# A minibinder against the strand edge of an Agromyces enzyme

The binder covered an exposed β-strand, the aromatic loop following it and a neighbouring patch of sheet on its target, a catechol 2,3-dioxygenase-like lactoylglutathione lyase family enzyme from Agromyces. A helix and a strand of the 92-residue minibinder lay against this surface. All structures were modelled, and all effects on binding were predicted from them rather than measured.

Target sequence: MNLYPVLGTTDVQASAGFYREHFGFDVTFDTDWYVSLRHPLPPHAEIALLDAAHQSIPADFRVPAAGVIVNIEVDDVDVLASALEAAGVPIAQELRSEGFGQRHVIVRDPGGVLVDVITPIPPSDEYAASFAADGAAG

Starting binder: MSRPSREIIAAFQELFAELAEAESKEERDQILMSLGSLVREFNGEDNLRVRVREKRDEDGQVYYEMELAEITEDGNKYYLVLIEEVSVKPFN

In silico complex, binder last:
Amino acid sequence: MNLYPVLGTTDVQASAGFYREHFGFDVTFDTDWYVSLRHPLPPHAEIALLDAAHQSIPADFRVPAAGVIVNIEVDDVDVLASALEAAGVPIAQELRSEGFGQRHVIVRDPGGVLVDVITPIPPSDEYAASFAADGAAG
Amino acid sequence: MSRPSREIIAAFQELFAELAEAESKEERDQILMSLGSLVREFNGEDNLRVRVREKRDEDGQVYYEMELAEITEDGNKYYLVLIEEVSVKPFN
Repeated sequence: MNLYPVLGTTDVQASAGFYREHFGFDVTFDTDWYVSLRHPLPPHAEIALLDAAHQSIPADFRVPAAGVIVNIEVDDVDVLASALEAAGVPIAQELRSEGFGQRHVIVRDPGGVLVDVITPIPPSDEYAASFAADGAAG
Repeated sequence: MSRPSREIIAAFQELFAELAEAESKEERDQILMSLGSLVREFNGEDNLRVRVREKRDEDGQVYYEMELAEITEDGNKYYLVLIEEVSVKPFN
């Protein structure tokens, strides 16, 4: 089974550029109304950008993608958050750590889609009291 | 798996020939959908990659290129050869 989202956007090249430039996706198919992206590292995640007005979309659904969050797990979200901020990418939620085990920043891509950029971290003290206490002491 | 099926390469060549003859945006977009699917099938699990791109020349003439690249074991890739190129008819 292979799964890849196709996000409707009003600017296919800008939206595709965002994923290419900030997350290292490669362009594999490129037209004025559709760009396919594939990540060079396993598991080779795929995403595509489609002109929201394109006739291949059922007429009632020809709108920019909404109500979806693209989650991208990265090795070091602090590095990426700094780079995204320096590039002027709109921040929807500032970089922070969550007690349930994520450090993340939420940004908007050029089409307005939320992108949750996540580095997994150990959960809060109540889950790993002895290990969280060790981490705080050391 | 490290090299393309002859059937897949022949399918690319046929779709590029169809692009050259398409007479409307609707017809061209249908052919491009088939090309996109074929690119995805080809790129699924090998160290070879294809890329298909829409381009315009100095006069605004639209054409499509297909490039073949090999991905090295260390993850570096480079384009080895342009393997198809076709100009399309103006639409509407």

Each variant was compared with the parent sequence, the best design up to that point.

## The paired strands and the second helix

Binding to the target, given p.Val52Asp, was predicted to drop sharply. Val52, in the binder's first strand, had lain against target Phe29 while its backbone paired with target Thr28 and Asp30. The variant found no reliable pose. Aspartate favours strands less than valine does, and probably also brought unwelcome charge to an acidic edge.

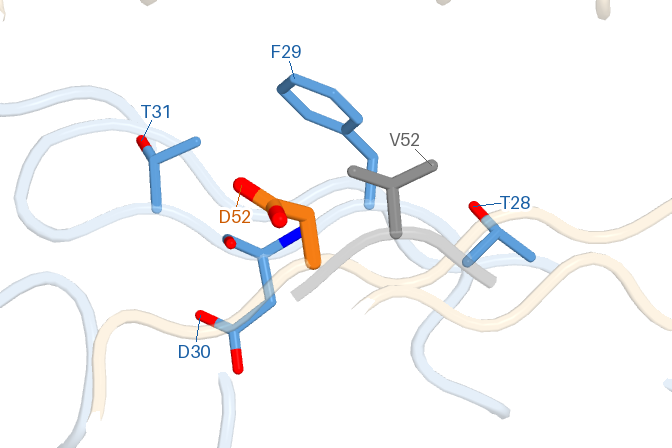
The p.Val52Asp variant on the parent's pose near target Phe29 and Asp30, with the old side chain gray, the new one orange and target residues blue. Each close-up shows one of several predicted models, with close polar atoms joined by dashes; only those that persist from model to model count as bonds in the text.

The modelled interaction between the target and the p.Leu35Asn variant suffered badly. Leu35, on the binder's second helix, had also covered target Phe29. No convincing complex remained, suggesting that a small polar amide could not replace hydrocarbon against this ring.

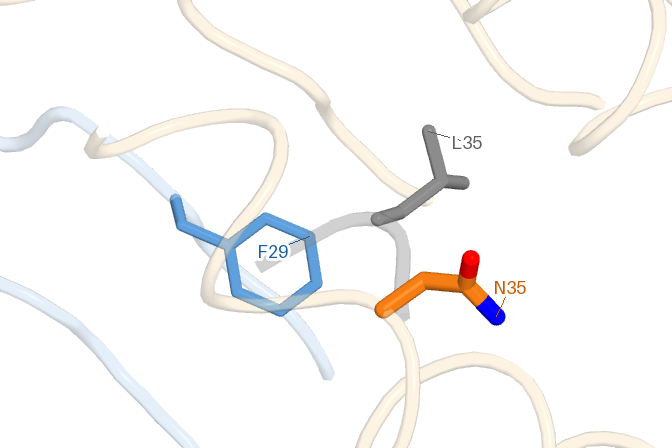
The p.Leu35Asn variant on the parent's pose, beside target Phe29.

Following p.Arg40Tyr, the target was predicted to be bound far better than by the parent sequence. On the second helix, Arg40 had hydrogen-bonded to target Tyr4, Tyr34 and Ser36 and formed a salt bridge with Glu46. Tyrosine instead hydrogen-bonded to target Asn2 and rested against Asn2, Tyr4 and Glu46. The pose shifted, bringing binder Met33 onto target Tyr34 and binder Arg49 into a salt bridge with target Asp26. The gain may have come from this reseating as much as from the ring. The variant became the parent sequence.

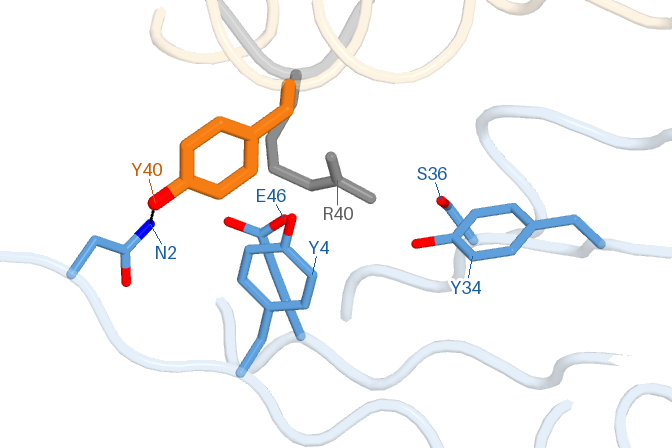
The p.Arg40Tyr change among target Asn2, Tyr4, Tyr34, Ser36 and Glu46.

The binder was changed by p.Leu35Ala/p.Arg51Glu/p.Val52Thr, and severe impairment of binding was predicted. No dependable pose emerged. Alanine shortened the side chain covering target Phe29, glutamate reversed a charge paired with target Asp30, and threonine added polarity to the paired strand. Any of these could have contributed.

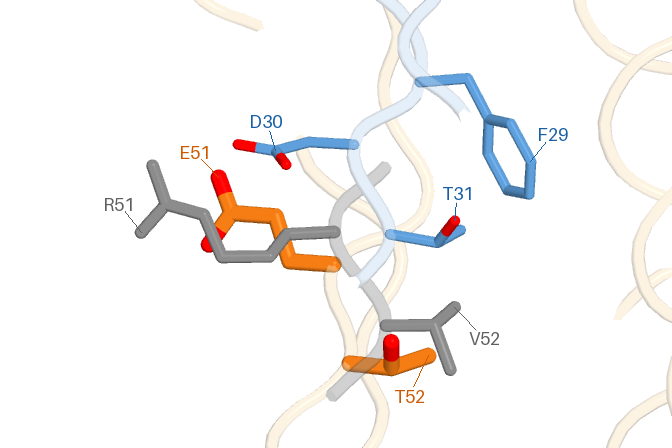
The p.Arg51Glu and p.Val52Thr changes on the parent's pose, near target Phe29, Asp30 and Thr31.

Predicted binding, given p.Glu54Asn, fell steeply. In the binder's first strand, Glu54 had hydrogen-bonded through its backbone to target Asp32. Asparagine could in principle do the same, so the contacts did not explain why the pose became uncertain.

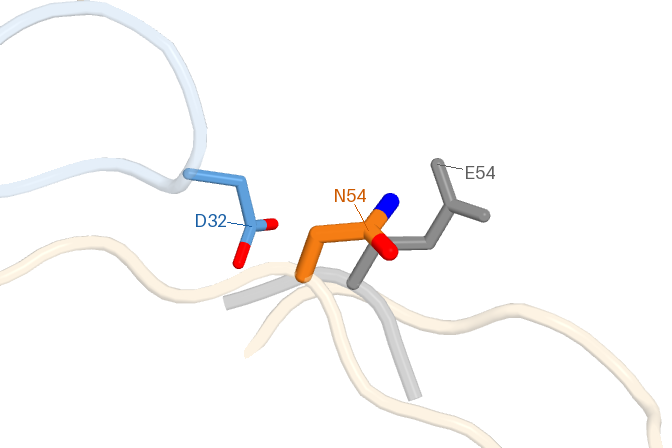
The p.Glu54Asn variant on the parent's pose, beside target Asp32.

## The helix face and the acidic edge

The interaction with the p.Tyr40Ser variant was computed to suffer greatly, with no settled pose. Serine kept a hydroxyl on the binder's helix but presumably lacked the reach to meet target Asn2, Tyr4 and Glu46 as tyrosine had.

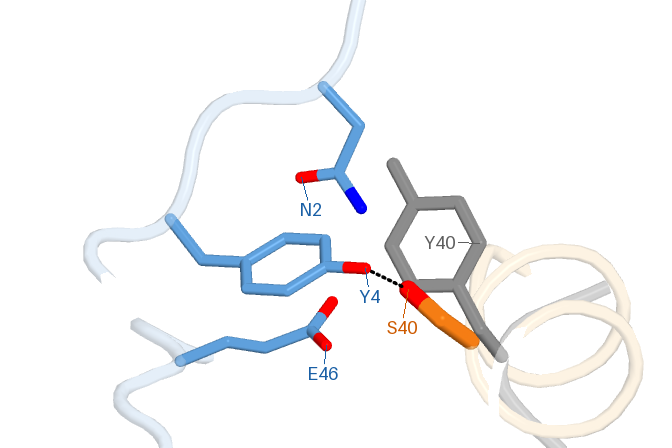
The p.Tyr40Ser change near target Asn2, Tyr4 and Glu46.

Following p.Glu26Leu/p.Leu32Val/p.Met33Leu, the target was expected to be bound far worse than by the parent sequence. In the binder's second helix, Glu26 had made no lasting contact, Leu32 had touched target Trp33, and Met33 had spanned target Trp33 and Tyr34. The variant could not be placed reliably. Shorter, branched side chains may have fitted these rings poorly, although no change was tested alone.

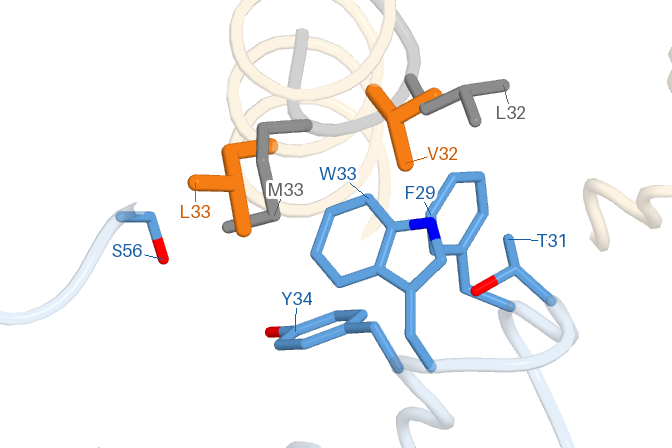
The p.Leu32Val and p.Met33Leu changes near target Phe29, Trp33 and Tyr34.

The binder was changed by p.Arg53Leu, and a large loss of predicted binding followed. From the first strand, Arg53 had held target Asp30 by a salt bridge and a hydrogen bond to its backbone. Leucine merely lay against target Val27 and Asp30, and in the shifted pose binder Val50 lost its backbone pairing with Asp30. The arginine had probably helped to align the strands.

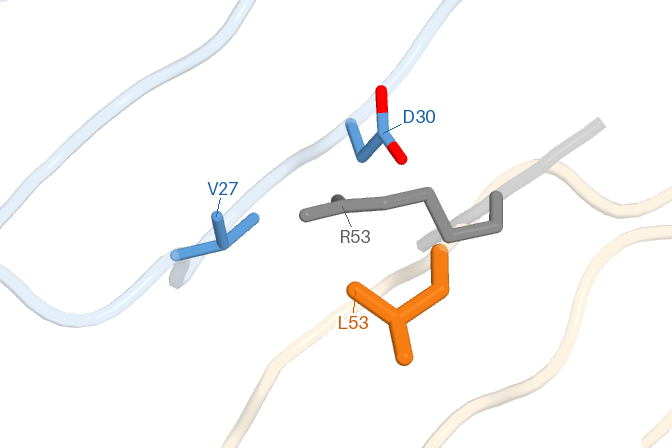
The p.Arg53Leu change near target Val27 and Asp30, with the parent laid onto the new pose.

Binding, given p.Asp29Leu/p.Asn43Phe/p.Arg49Val, was predicted to drop heavily. On the binder's helix, Asp29 had touched target Trp33 and hydrogen-bonded to His54, while binder Asn43 only grazed target Thr28 and Arg38. In the strand, Arg49 had paired with target Asp26. The hydrophobic replacements could offer neither that hydrogen bond nor that salt bridge, which together may explain the lack of a credible pose.

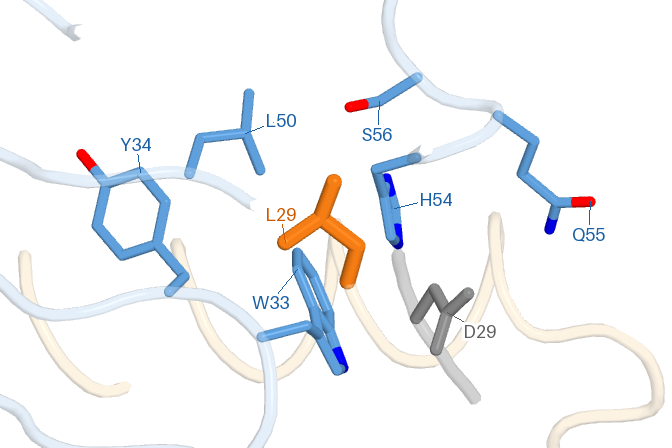
The p.Asp29Leu change on the parent's pose, near target Trp33, Tyr34 and His54.

The modelled interaction with the p.Tyr40Pro variant suffered severely. Proline gave up the contacts with target Asn2 and Tyr4 and only brushed Glu46. Lacking a backbone amide hydrogen, it may also have disturbed the binder's helix.

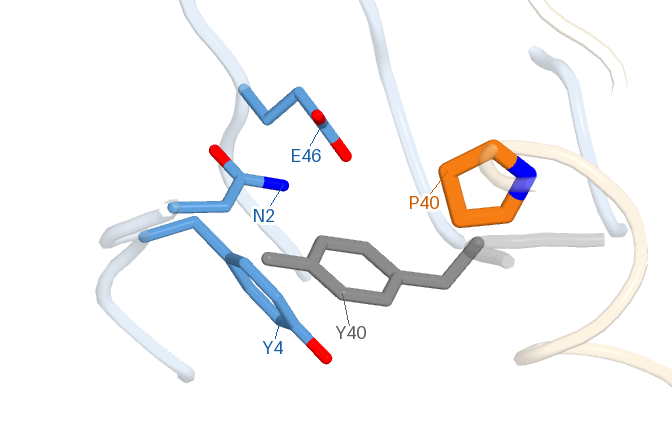
The p.Tyr40Pro change near target Asn2, Tyr4 and Glu46.

Following p.Tyr40Trp, the target was predicted to be bound much less well than by the parent sequence. No trustworthy pose was found, so aromatic character alone was evidently insufficient. The indole lacked the hydroxyl suited to bonding with target Asn2 and may have been too wide.

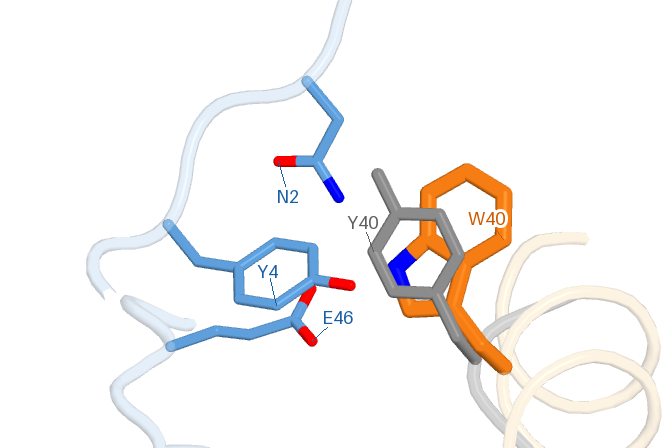
The p.Tyr40Trp change near target Asn2, Tyr4 and Glu46.

## The margins of the interface

The binder was changed by p.Arg51Tyr, and the predicted result was impaired binding. In place of this strand residue's salt bridge with target Asp30, tyrosine hydrogen-bonded to target Asp26 and lay along Asp26, Val27 and Thr28. The pose moved, separating binder Leu32 from target Trp33 and binder Met33 from target Tyr34. The new contacts apparently did not repay these losses.

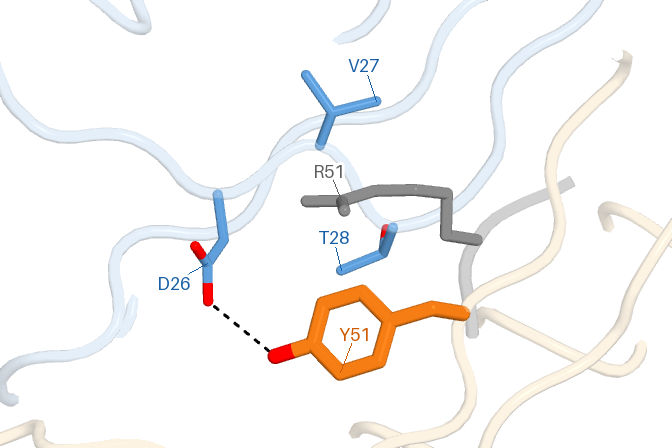
The p.Arg51Tyr change near target Asp26, Val27 and Thr28, with the parent laid onto the new pose.

Computed binding, given p.Lys25Glu, dropped sharply, and the pose became uncertain. Lys25, early in the binder's second helix, had scarcely reached target Gln55. So slight a contact did not explain the result, though added negative charge near an acidic surface might have mattered.

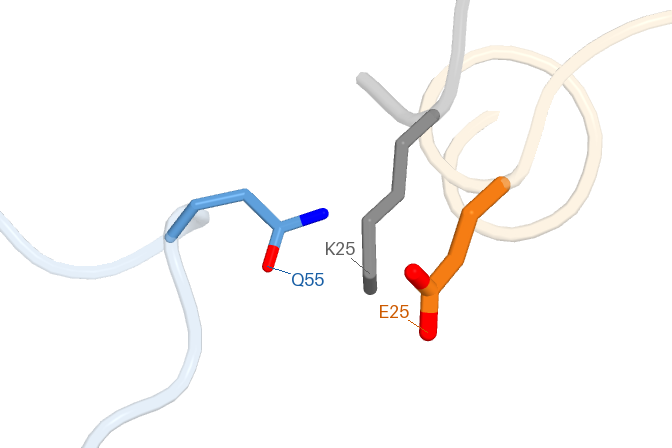
The p.Lys25Glu change beside target Gln55.

The interaction with the p.Glu54Trp variant was predicted to suffer greatly. Replacing the strand's backbone bond to target Asp32, tryptophan lay over target Asp30, Thr31 and Asp32 and hydrogen-bonded to the Thr31 backbone. The binder shifted, and its helix lost contacts with target Trp33, Tyr34 and His54. Local packing seemed to come at the expense of the wider fit.

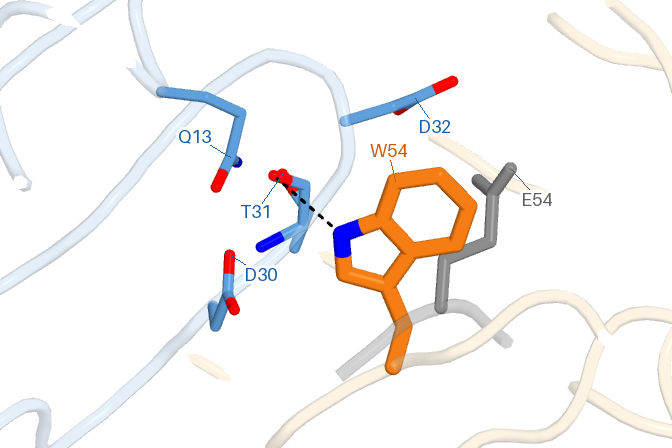
The p.Glu54Trp change near target Asp30, Thr31 and Asp32, with the parent laid onto the new pose.

## The aromatic loop and the flanks of the strand

Following p.Phe16Met/p.Leu32Ile/p.Tyr40Arg, the target was predicted to be bound better than by the parent sequence. Binder position 16, in the first helix, made no lasting target contact before or after. Ile32 reached target Phe29 and Thr31 as well as Trp33, which leucine had already touched. The restored Arg40 hydrogen-bonded to target Tyr4 and Ser36 and regained its salt bridge with Glu46. Since arginine had earlier been outdone by tyrosine, its value may have depended on its companions, but none could be credited individually. All three changes were carried forward.

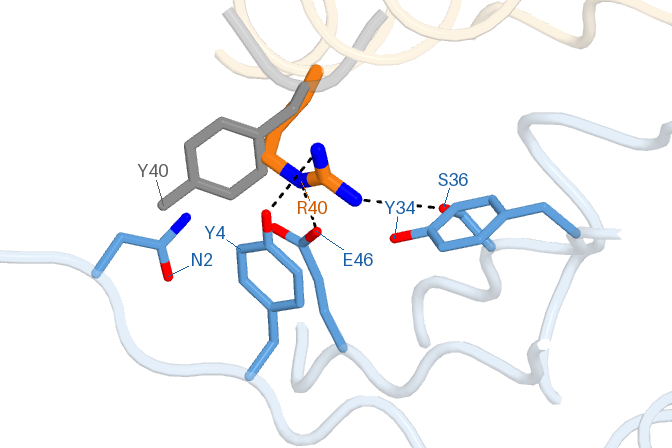
The p.Tyr40Arg change among target Asn2, Tyr4, Tyr34, Ser36 and Glu46.

The binder was changed by p.Asp29Gly/p.Arg51Tyr/p.Ile71Met, and predicted binding was greatly impaired, leaving no reliable pose. Glycine removed the side chain that had met target Trp33 and His54. Tyrosine, previously unfavourable alone, replaced the arginine against target Asp30. Methionine replaced an isoleucine of the second strand that had touched target Asp26. Their separate effects were unresolved.

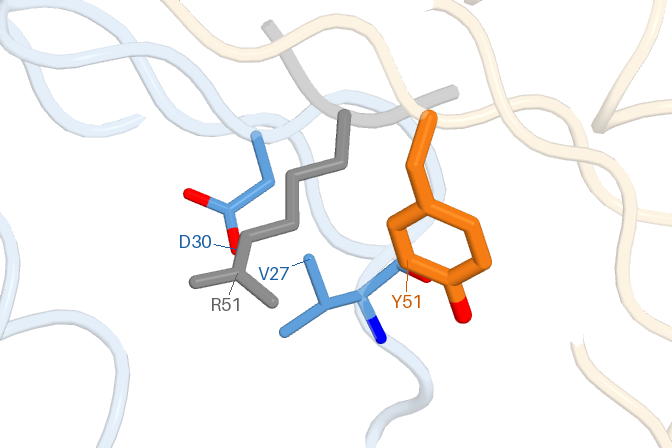
The p.Arg51Tyr change on the parent's pose, near target Val27 and Asp30.

Binding, given p.Asn47Arg, was predicted to rise. Asn47, in the binder's first strand, had made no persistent contact. Arginine formed a salt bridge with target Asp26 and lay against Pro40, while binder Asn43 settled against target Arg38. Its length and charge probably secured this end of the interface, although binder Ile32 left target Thr31 and Trp33. This variant became the parent sequence.

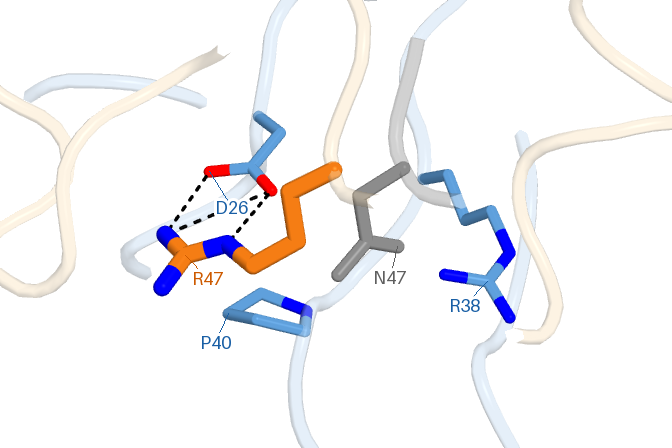
The p.Asn47Arg change near target Asp26, Arg38 and Pro40.

The modelled interaction with the p.Arg51Val variant suffered. Valine still touched target Asp30, and binder Ile32 gained target Phe29 and Trp33, but binder Arg47 lost target Pro40 and binder Arg49 lost target Val27. Even without a salt bridge in this parent, a long cationic side chain seemed better suited to the acidic edge.

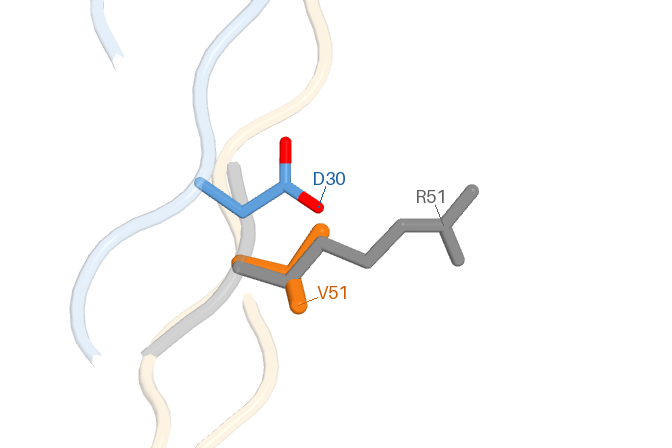
The p.Arg51Val change beside target Asp30.

Following p.Gly36Ala/p.Arg51Val/p.Gln61Asp, the target was expected to be bound far worse than by the parent sequence. On the binder's helix, Ala36 pressed against target Phe29 and Tyr34, where glycine had only skimmed Phe29. Val51 met target Thr28 instead of Asp30, and binder Arg49 lost target Val27 and Thr28. Position 61, in the second strand, stayed clear of the target. Valine had been unfavourable alone, but the further loss could not be assigned to either companion.

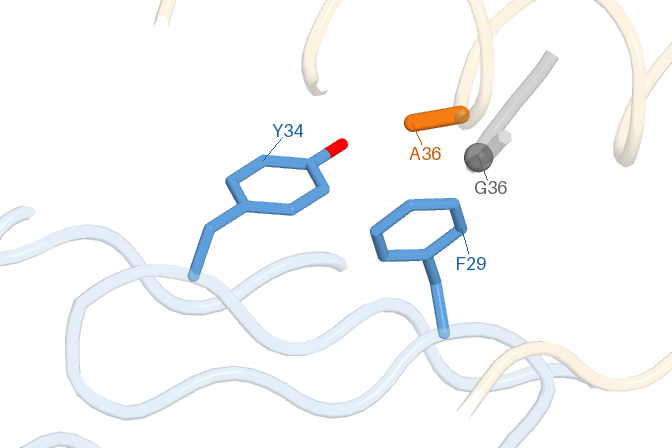
The p.Gly36Ala change near target Phe29 and Tyr34.

## The whole binding surface

The best design differed from the start by p.Phe16Met/p.Leu32Ile/p.Asn47Arg. It had a confidently modelled interface and was predicted to bind far better.

Final binder: MSRPSREIIAAFQELMAELAEAESKEERDQIIMSLGSLVREFNGEDRLRVRVREKRDEDGQVYYEMELAEITEDGNKYYLVLIEEVSVKPFN

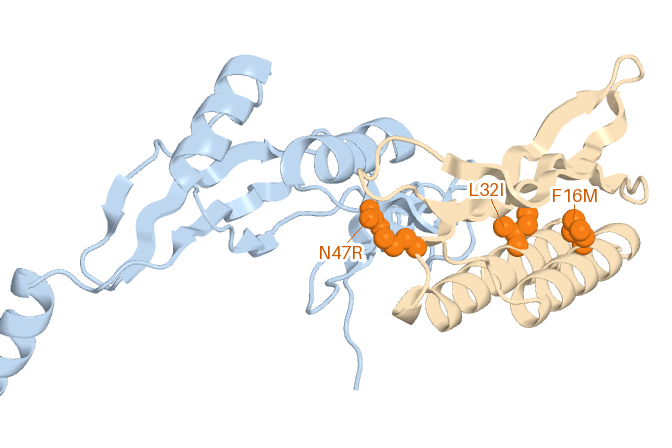
The final complex, with the target pale blue, the binder pale orange and side chains differing from the start as orange spheres.

The predictions favoured a binder strand that paired with the target's edge through Val50, Val52 and Glu54. They favoured arginine along that strand: binder Arg47 for target Asp26, Arg51 against Asp30, and Arg53 for Asp30 and Asp32. On the helix, they favoured hydrophobic Leu35 over target Phe29. Binder Met33 against target Trp33 and Tyr34, and binder Asp29 bonded to target His54, were also retained, though altered only in combinations. Binder position 40 needed a long side chain with a polar tip, tyrosine or arginine, facing target Tyr4 and Glu46, where serine, proline and tryptophan fared poorly.

The predictions argued against new acidic residues near this surface, polar groups against target Phe29, and replacing binder Glu54 or the arginines at 51 and 53. Bulky residues that gained local contacts were disfavoured when they drew the helix away from the target's aromatic loop.